The surface we are covering belongs to a nuclear transport factor 2 family protein from Virgibacillus. It consists of the exposed edge of a beta strand, the loop that follows it, and the helices alongside. Our binder is a minibinder of 78 residues. Every structure and every effect on binding described here is a computational prediction, with no measurement behind it.

Here is the target: MNRKQAYDFLTEVYQEILVAMRIEKIPYYFSKNYIQTTDGVSSNITEFTNHISALNEVVNSISISPFYDFLFDEKKQTVTLRYTVAVDKIDGNTGEIEVIAIFELSDNLILRCNEQSCPLNQDEELKQLAKINY

And here is the starting binder: MRDMSPAAVERLIEEKGPRLTVAEVAAAYRVMAREGNAVLRPLGDSLYVNIRAGRVLFARRLRGDDLEEFLEEQRRAQ

A model of the two together, with the target as the first chain:
């Protein structure tokens, strides 16, 4: 991918998978060998899918900011991006987190993600939602 | 009542995020659906509202009274 294609691709991934939670589309964007590491906790494609499904049960509303920082190494097919996620949960709790994520692309799919999260409004439950736990 | 511009929807979502009222979600949906950037997805007892406004992404799950309010807002805007 070039930079514009990678930007548009990752925007679509966030739109369809995280925001719309269309778990049936995960194979269209993610490698079968996908590993996600969030705040030092690693999960495979199955555990990631289960996490998205679990989010659907507790999230009432979600918004994702523009990608504030978008850095692309075309030779390595590696993206670094920064953004915020704001969530309203069904139980009425709300929160906002900042995420810095590094994506490795392979064969036009996401092979790997390593990300760190920082709660902005100090909601401990929101911080747990950022962690992949199945 | 006049509809917001697409840029105003983007600013509204950036400012309020998940705290948009149902009426604000209904108005934002009408604007962005005309741009081809919003969809409704029925799933179970819920209607999922998905909006892309410029560079921001938003979703709201509507059910029960909130769903009824959203549908009434859409009828009123006709």
């Amino acid at each position: 991918m070039n930079r514009k294609q990678a930007y548009d691709f990752l925007t679509e991934v966030y739109q369809e998978i995280l925001v719309a939670m269309r778990i049936e589309k995960i194979p269209y964007y993610f490698s079968k060998n996908y590993i996600q590491t969030t705040d030092g906790v690693s999960s495979n494609i199955t555990e990631f899918t289960n996490h998205i499904s679990a989010l659907n049960e507790v999230v009432n509303s979600i918004s994702i900011s523009p990608f504030y920082d978008f850095l692309f190494d075309e030779k390595k097919q590696t993206v670094t991006l920064r953004y915020t996620v704001a969530v309203d949960k069904i139980d009425g709790n709300t929160g906002e987190i900042e995420v810095i994520a590094i994506f490795e692309l392979s064969d036009n799919l996401i092979l790997r993600c390593n990300e760190q999260s920082c709660p902005l409004n100090q909601d401990e439950e929101l911080k747990q939602l950022a962690k992949i736990n199945y | 009542m006049r509809d917001m511009s697409p840029a105003a929807v983007e600013r509204l979502i950036e400012e309020k995020g998940p705290r948009l009222t149902v009426a604000e979600v209904a108005a934002a949906y009408r604007v962005m659906a005309r741009e081809g950037n919003a969809v409704l997805r029925p799933l179970g007892d819920s209607l999922y509202v998905n909006i892309r406004a410029g560079r921001v992404l938003f979703a709201r799950r509507l059910r029960g009274d909130d769903l009824e309010e959203f549908l009434e807002e859409q009828r009123r805007a006709q």

The binder lays its third strand along the target's edge, with the backbones of L57, A59 and R61 hydrogen bonding to target I64, I62 and N60. Off to the side, binder P18 rests on target S61, A86, V87 and D88, and binder R41 reaches target A20 and R22. A script picks replacements in the binder, and we compare each step with the parent sequence, the best design up to that point.

We begin with V56Y. Predicted outcome: essentially no change in affinity. The valine, on the third strand, touches target P66. Tyrosine spreads over S65 as well, and binder P18 picks up a backbone hydrogen bond to target S61. The ring fits, but brings no clear benefit, so we keep the valine.

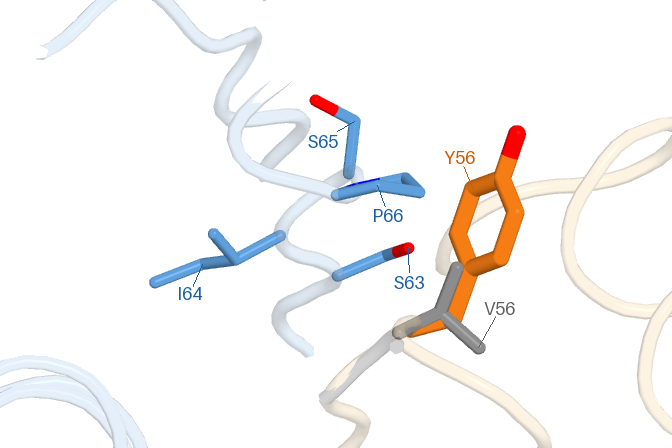
V56Y beside target S65 and P66, with the old side chain in gray, the new one in orange and target residues in blue. Each close-up shows one of several predicted models, with close polar atoms joined by dashes; the text follows the consensus of the predictions, so the two can differ.

Together, R52L, R55T, V56R and F58L are expected to weaken binding greatly. In the parent, R55 and V56 lie against target P66, while R52 and F58 only graze the target. The variant cannot be placed reliably, so we have no new contacts to read and no single replacement to blame. We discard it.

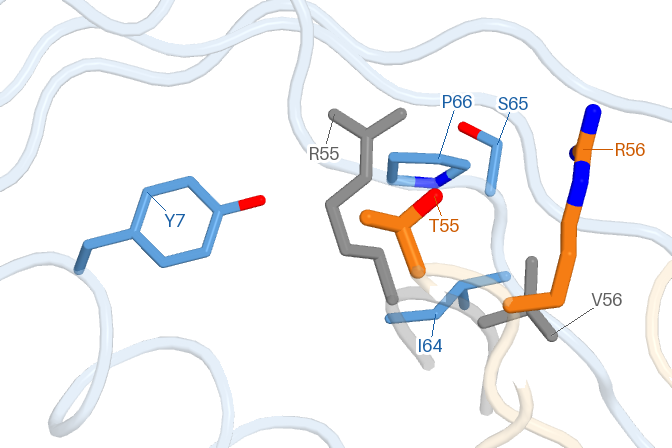
R55T and V56R near target Y7, I64, S65 and P66.

Swap in E14R and the binder is predicted to bind much like the parent sequence. The glutamate, in the first helix, hardly reaches target P66, whereas the longer arginine settles against it. Reversing the charge seems to matter little at this rim, and the parent stays.

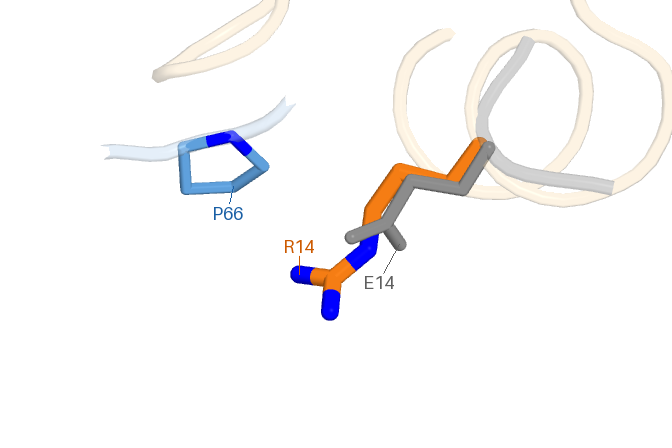
E14R next to target P66.

Next come R41Y, N50D, L57M and R60W. Predicted outcome: a large loss of affinity. Each alters a working contact. R41 hydrogen bonds to the backbone of target A20, N50 leans on A20, L57 nestles among target Y14, Q15, V19 and I64, and R60 hydrogen bonds to target S61. No dependable binding mode emerges, and we drop the set without knowing which change matters most.

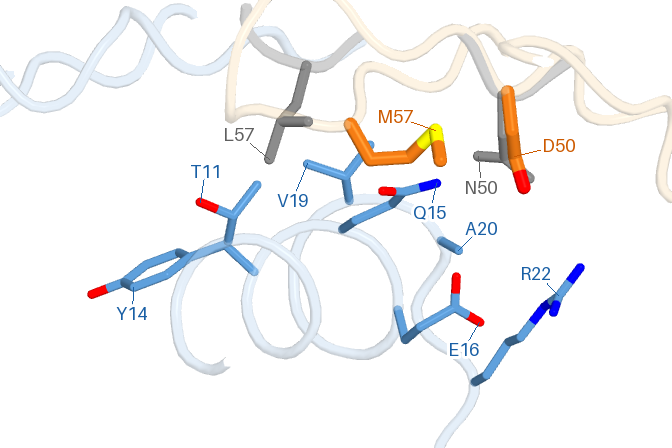
L57M and N50D, laid onto the parent's pose, near target Y14, Q15, V19 and A20.

R61Y on its own is expected to weaken binding sharply. The arginine closes the third strand, touching target N60 and pairing with its backbone. Tyrosine could make the same backbone bond, yet the model no longer finds a convincing complex. The contacts don't explain this, though a long, positive side chain may suit the area near target E57. Arginine stays.

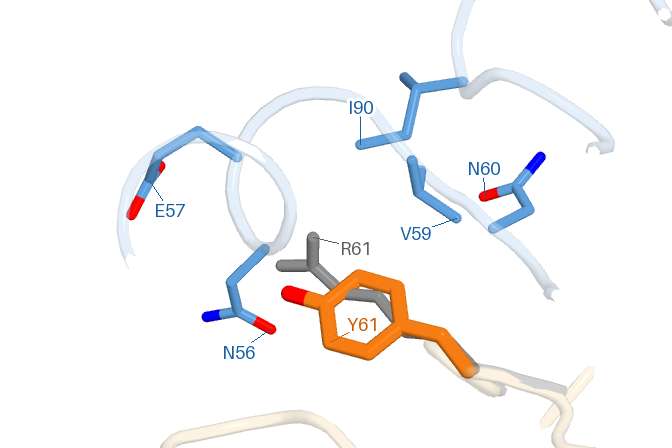
R61Y near target N56, E57, V59 and N60.

Put in F58V and R60H, and we get a far weaker binder in the prediction. Both sit on the pairing strand, where F58 brushes target V19 and S61 through S63, and R60 hydrogen bonds to target S61. The smaller side chains may leave this stretch poorly supported, but the docking is too uncertain to tell. Neither is kept.

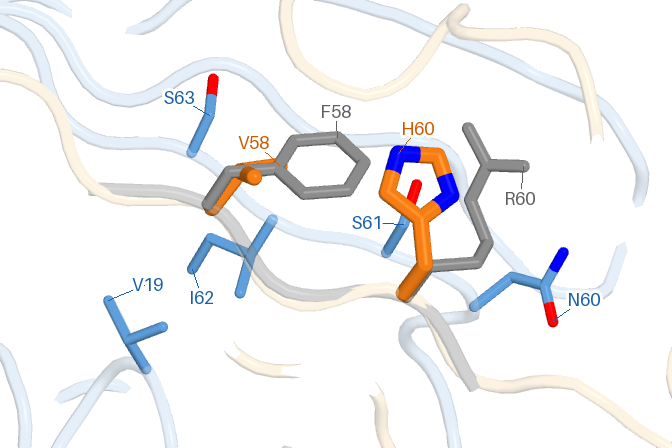
R60H and F58V across from target V19 and N60 through S63.

Now take P18L, N50F, A59Y and R63F. Predicted outcome: a steep drop in affinity. Binder R63 has no lasting target contact, but P18 fits against the target's sheet, N50 against target A20, and A59 against target V19. Larger hydrophobic groups could crowd these close contacts, particularly in place of alanine. Without a trustworthy pose that remains a guess, and we keep the parent.

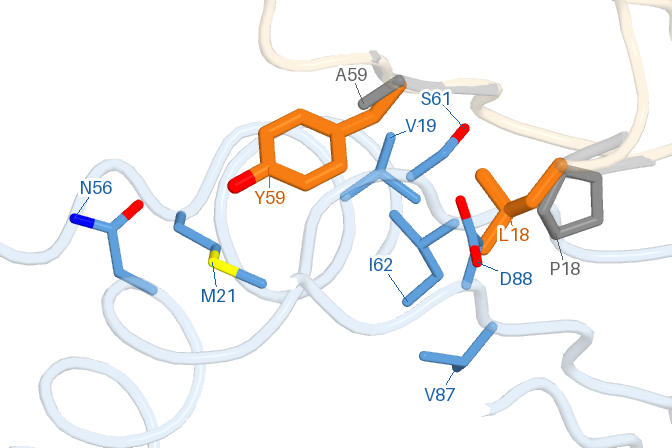
P18L and A59Y, laid onto the parent's pose, near target V19, S61, I62, V87 and D88.

The combination of N50M, L57I, F58Y and R61S is expected to weaken binding severely. The changes at 57 and 58 look mild, though isoleucine branches closer to the backbone and may fit differently against target Y14 and V19. Meanwhile the binder loses its asparagine by target A20 and its arginine by target N60. The placement becomes unreliable, and the set goes.

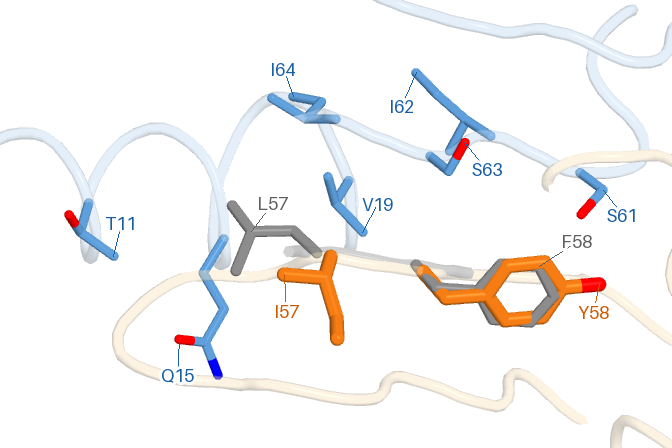
L57I and F58Y, laid onto the parent's pose, near target Q15, V19, I62 and I64.

With P18H, R41D, L57S and R63V, the binder ends up much weaker, as modelled. Aspartate at 41 might seem attractive, since the original arginine sits near the like charge of target R22. But it cannot donate arginine's hydrogen bond to target A20, serine strips away most of L57's hydrophobic surface, and histidine reshapes the P18 contact. No clear pose lets us separate these effects, and the parent stands.

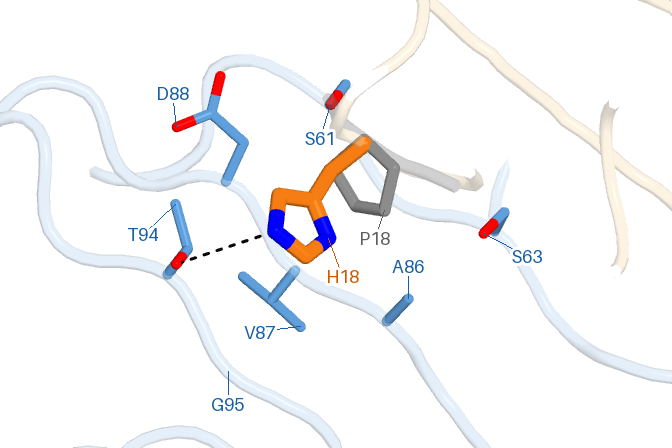
P18H near target S61, A86, V87 and D88.

That brings us to R55D. Predicted outcome: a gain of affinity. In the loop before the third strand, arginine simply rests on target P66. Aspartate keeps that contact and adds a hydrogen bond to target Y7. A carboxylate is a good acceptor for a tyrosine hydroxyl, which probably explains the gain. R55D enters the parent sequence.

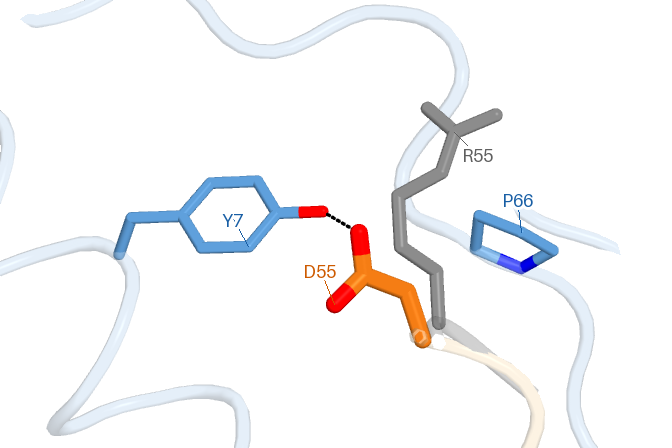
R55D with target Y7 and P66.

R60T is expected to weaken binding. Threonine still hydrogen bonds to target S61, but gives up the contact that arginine makes with target N60 in this parent. Binder A59 loses its backbone bond to S61, while binder R61 gains a bond to the backbone of target N56. A short, branched side chain may cover this stretch less well. We keep arginine.

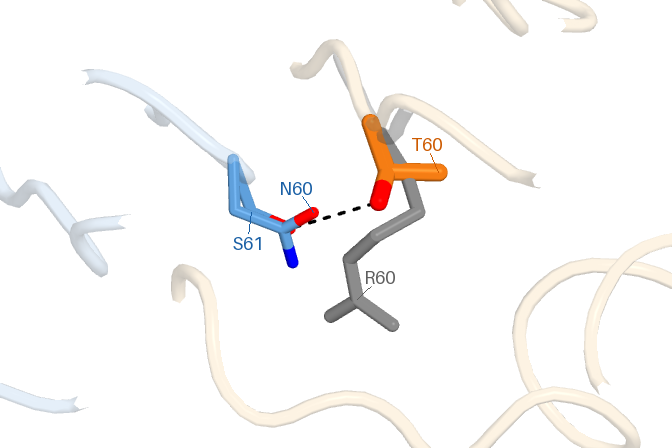
R60T opposite target N60 and S61.

Bring in Y48K with V56Y and we have a stronger binder, by prediction. On the second strand, Y48 hydrogen bonds to target N56. Lysine preserves that bond, lies against target A20, and also bonds to the backbones of V19 and A20, where carbonyls at a helix end would welcome a positive charge. Binder Y56 again covers target S65 and P66. Elsewhere, binder P18, R19 and R61 gain hydrogen bonds to target S61, T94 and N56, respectively, and L57's side chain slips off target I64. V56Y was neutral earlier, which points toward the lysine, but Y48K is never tested alone. Both carry forward.

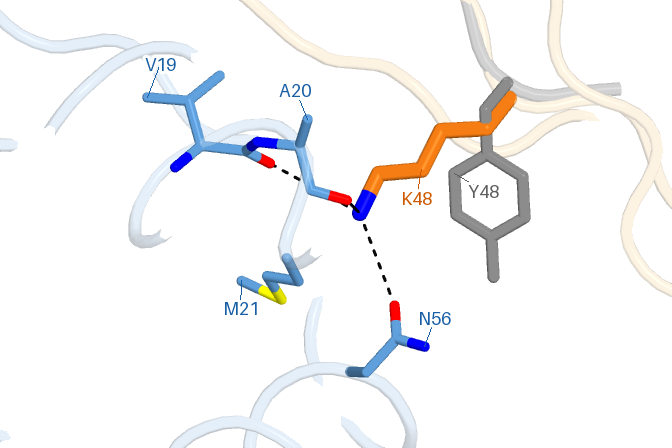
Y48K with target V19, A20, M21 and N56.

Consider R19H, R52A, Y56S and L57H. Predicted outcome: a major loss of affinity. R52 is marginal at the interface, but the others remove the arginine that bonds to target T94, the ring over target P66, and the leucine against target Y14 and V19. A polar histidine may suit that last spot badly, although the complex is too ill-defined to check. We reject the set.

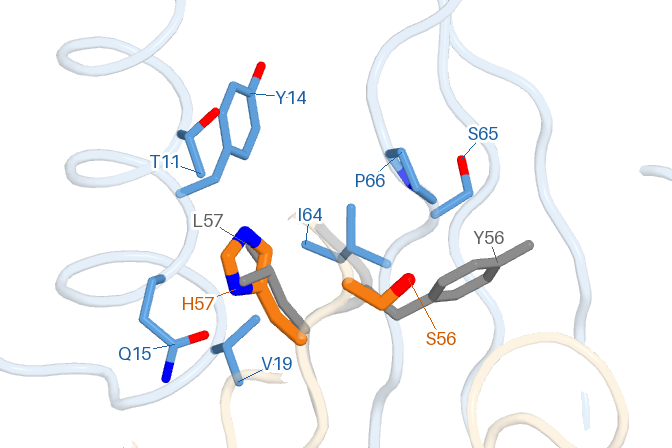
L57H and Y56S near target Y14, Q15, V19, S65 and P66.

D45S is expected to leave binding about as it is. This binder loop position makes no persistent contact with the target as either aspartate or serine, so there is little to gain or lose. The parent is unchanged.

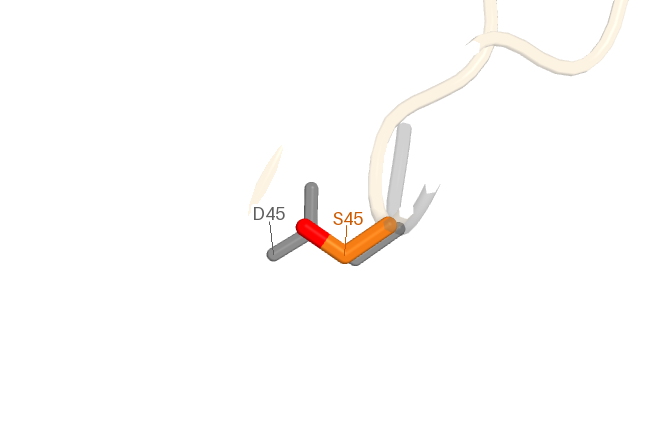
D45S, with no target residue close enough to be drawn.

Introduce K48F, D55R, F58Y and R61P, and the model gives us a far weaker binder. Phenylalanine cannot make lysine's hydrogen bonds, position 55 gives up its acceptor for target Y7, and F58 acquires a hydroxyl. Proline lacks the backbone NH that strand pairing can draw on, here opposite target N60. Any of these could contribute, but no credible pose survives, and nothing is kept.

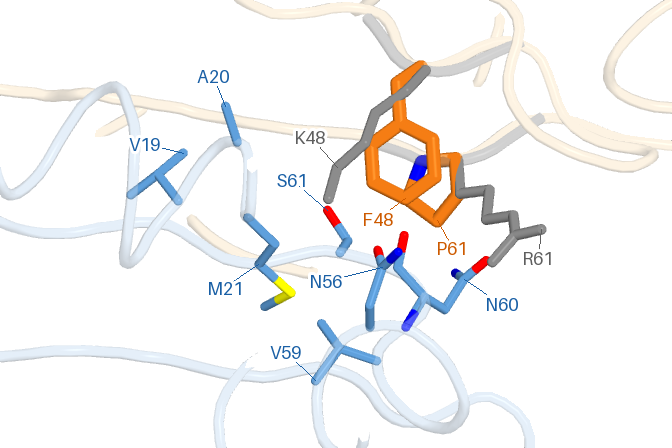
K48F and R61P, laid onto the parent's pose, near target V19, A20, N56 and N60.

Then we have K48R with F58V. Predicted outcome: a large loss of affinity. Arginine still bonds to target V19 and N56 and now touches M21, but loses lysine's bond to the A20 backbone. Valine rests on target S63, which phenylalanine only skimmed. Binder R60 loses its bond to target S61, while binder R41 finds a salt bridge with target E24. These modest shifts don't readily explain so large a drop, and either replacement could be responsible. We keep neither.

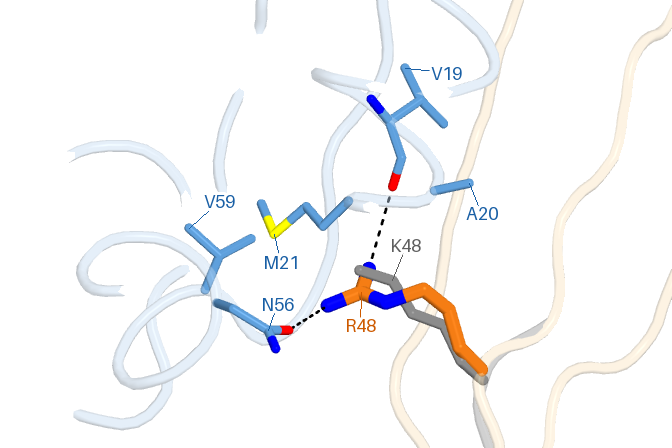
K48R with target V19, A20, M21 and N56.

T21S, V39T, L43Q and R60M together are expected to improve binding. Positions 21 and 39 have no steady target contact before or after. On the first strand, glutamine at 43 adds a hydrogen bond to target N56 that leucine cannot offer. Methionine at 60 stays against target S61, without arginine's hydrogen bond or its contact with N60. Binder F58 now settles on S61 too, and binder R61 forms a salt bridge with target E57, while binder R19 and A59 lose their bonds to target T94 and S61. The new polar contacts may outweigh the losses, but we cannot credit any one replacement. The whole set joins the parent sequence.

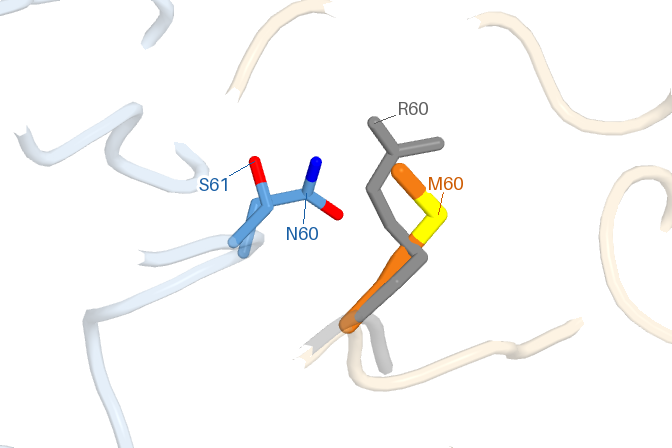
R60M opposite target N60 and S61.

Swap in D55V, Y56S, L57D and F58L, and the binder is predicted to be much weaker. This run of changes removes the acceptor for target Y7 and the rings on target P66 and S61. It also puts a charge where leucine meets target Y14 and V19, which is probably costly. The model cannot seat this variant with confidence, so the parent remains.

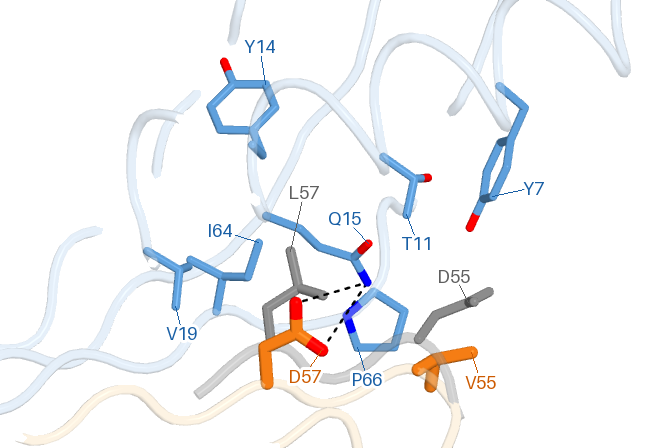
L57D and D55V near target Y7, Y14, V19 and P66.

We turn to F58D. Predicted outcome: a large loss of affinity. Phenylalanine lies on target S61, whereas aspartate only grazes target V19, I62 and S63. The effects spread: binder Q43 and K48 lose their bonds to target N56, and binder R61 loses its salt bridge with target E57, though binder R41 gains one with target E24. Aspartate is poorly suited to strands, and the ring may have been bracing the binder's own sheet. F58 stays.

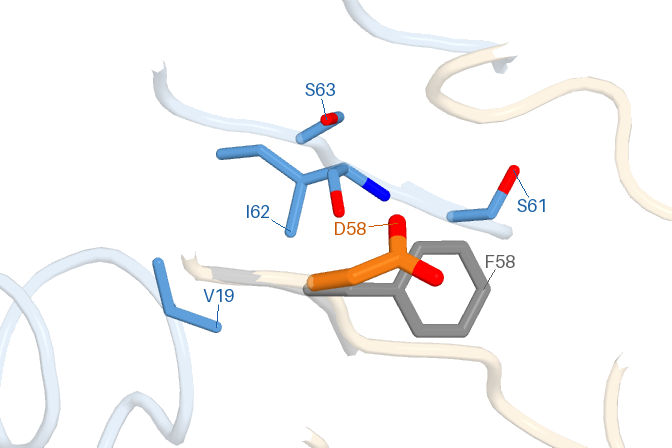
F58D near target V19, S61, I62 and S63.

The best design overall therefore carries T21S, V39T, L43Q, Y48K, R55D, V56Y and R60M. Its interface is modelled with confidence, and it is predicted to bind far better than the starting binder.

Here is its sequence: MRDMSPAAVERLIEEKGPRLSVAEVAAAYRVMAREGNATLRPQGDSLKVNIRAGDYLFAMRLRGDDLEEFLEEQRRAQ

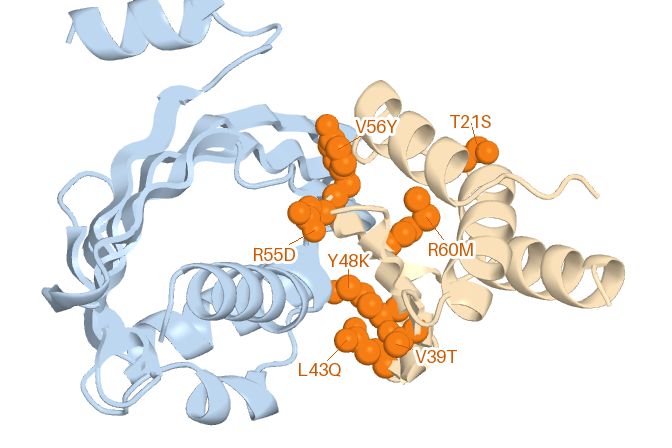
The whole final complex, with the target in pale blue, the binder in pale orange and the side chains that differ from the start as orange spheres.

So what does this target want? The predictions favor a binder strand paired with target N60, I62 and I64. Along it, they favor leucine at 57 against target Y14, Q15 and V19, a small residue at 59, phenylalanine at 58, and arginine at 61 within reach of target E57. The evidence for 58 and 61 includes single replacements, while that for 57 and 59 comes only from groups. At 60, long arginine or methionine side chains appear acceptable.

Around that strand, the predictions favor well-placed polar groups: aspartate at 55 for target Y7 and, less directly tested, lysine at 48 for the V19 and A20 backbones and glutamine at 43 for target N56. Binder P18, R41 and N50 complete the interface, while positions 14, 45 and 56 show some tolerance. The changes to avoid, by these predictions, are aspartate at 58, threonine at 60 and tyrosine at 61, and probably polar groups at 57 or extra bulk at 59.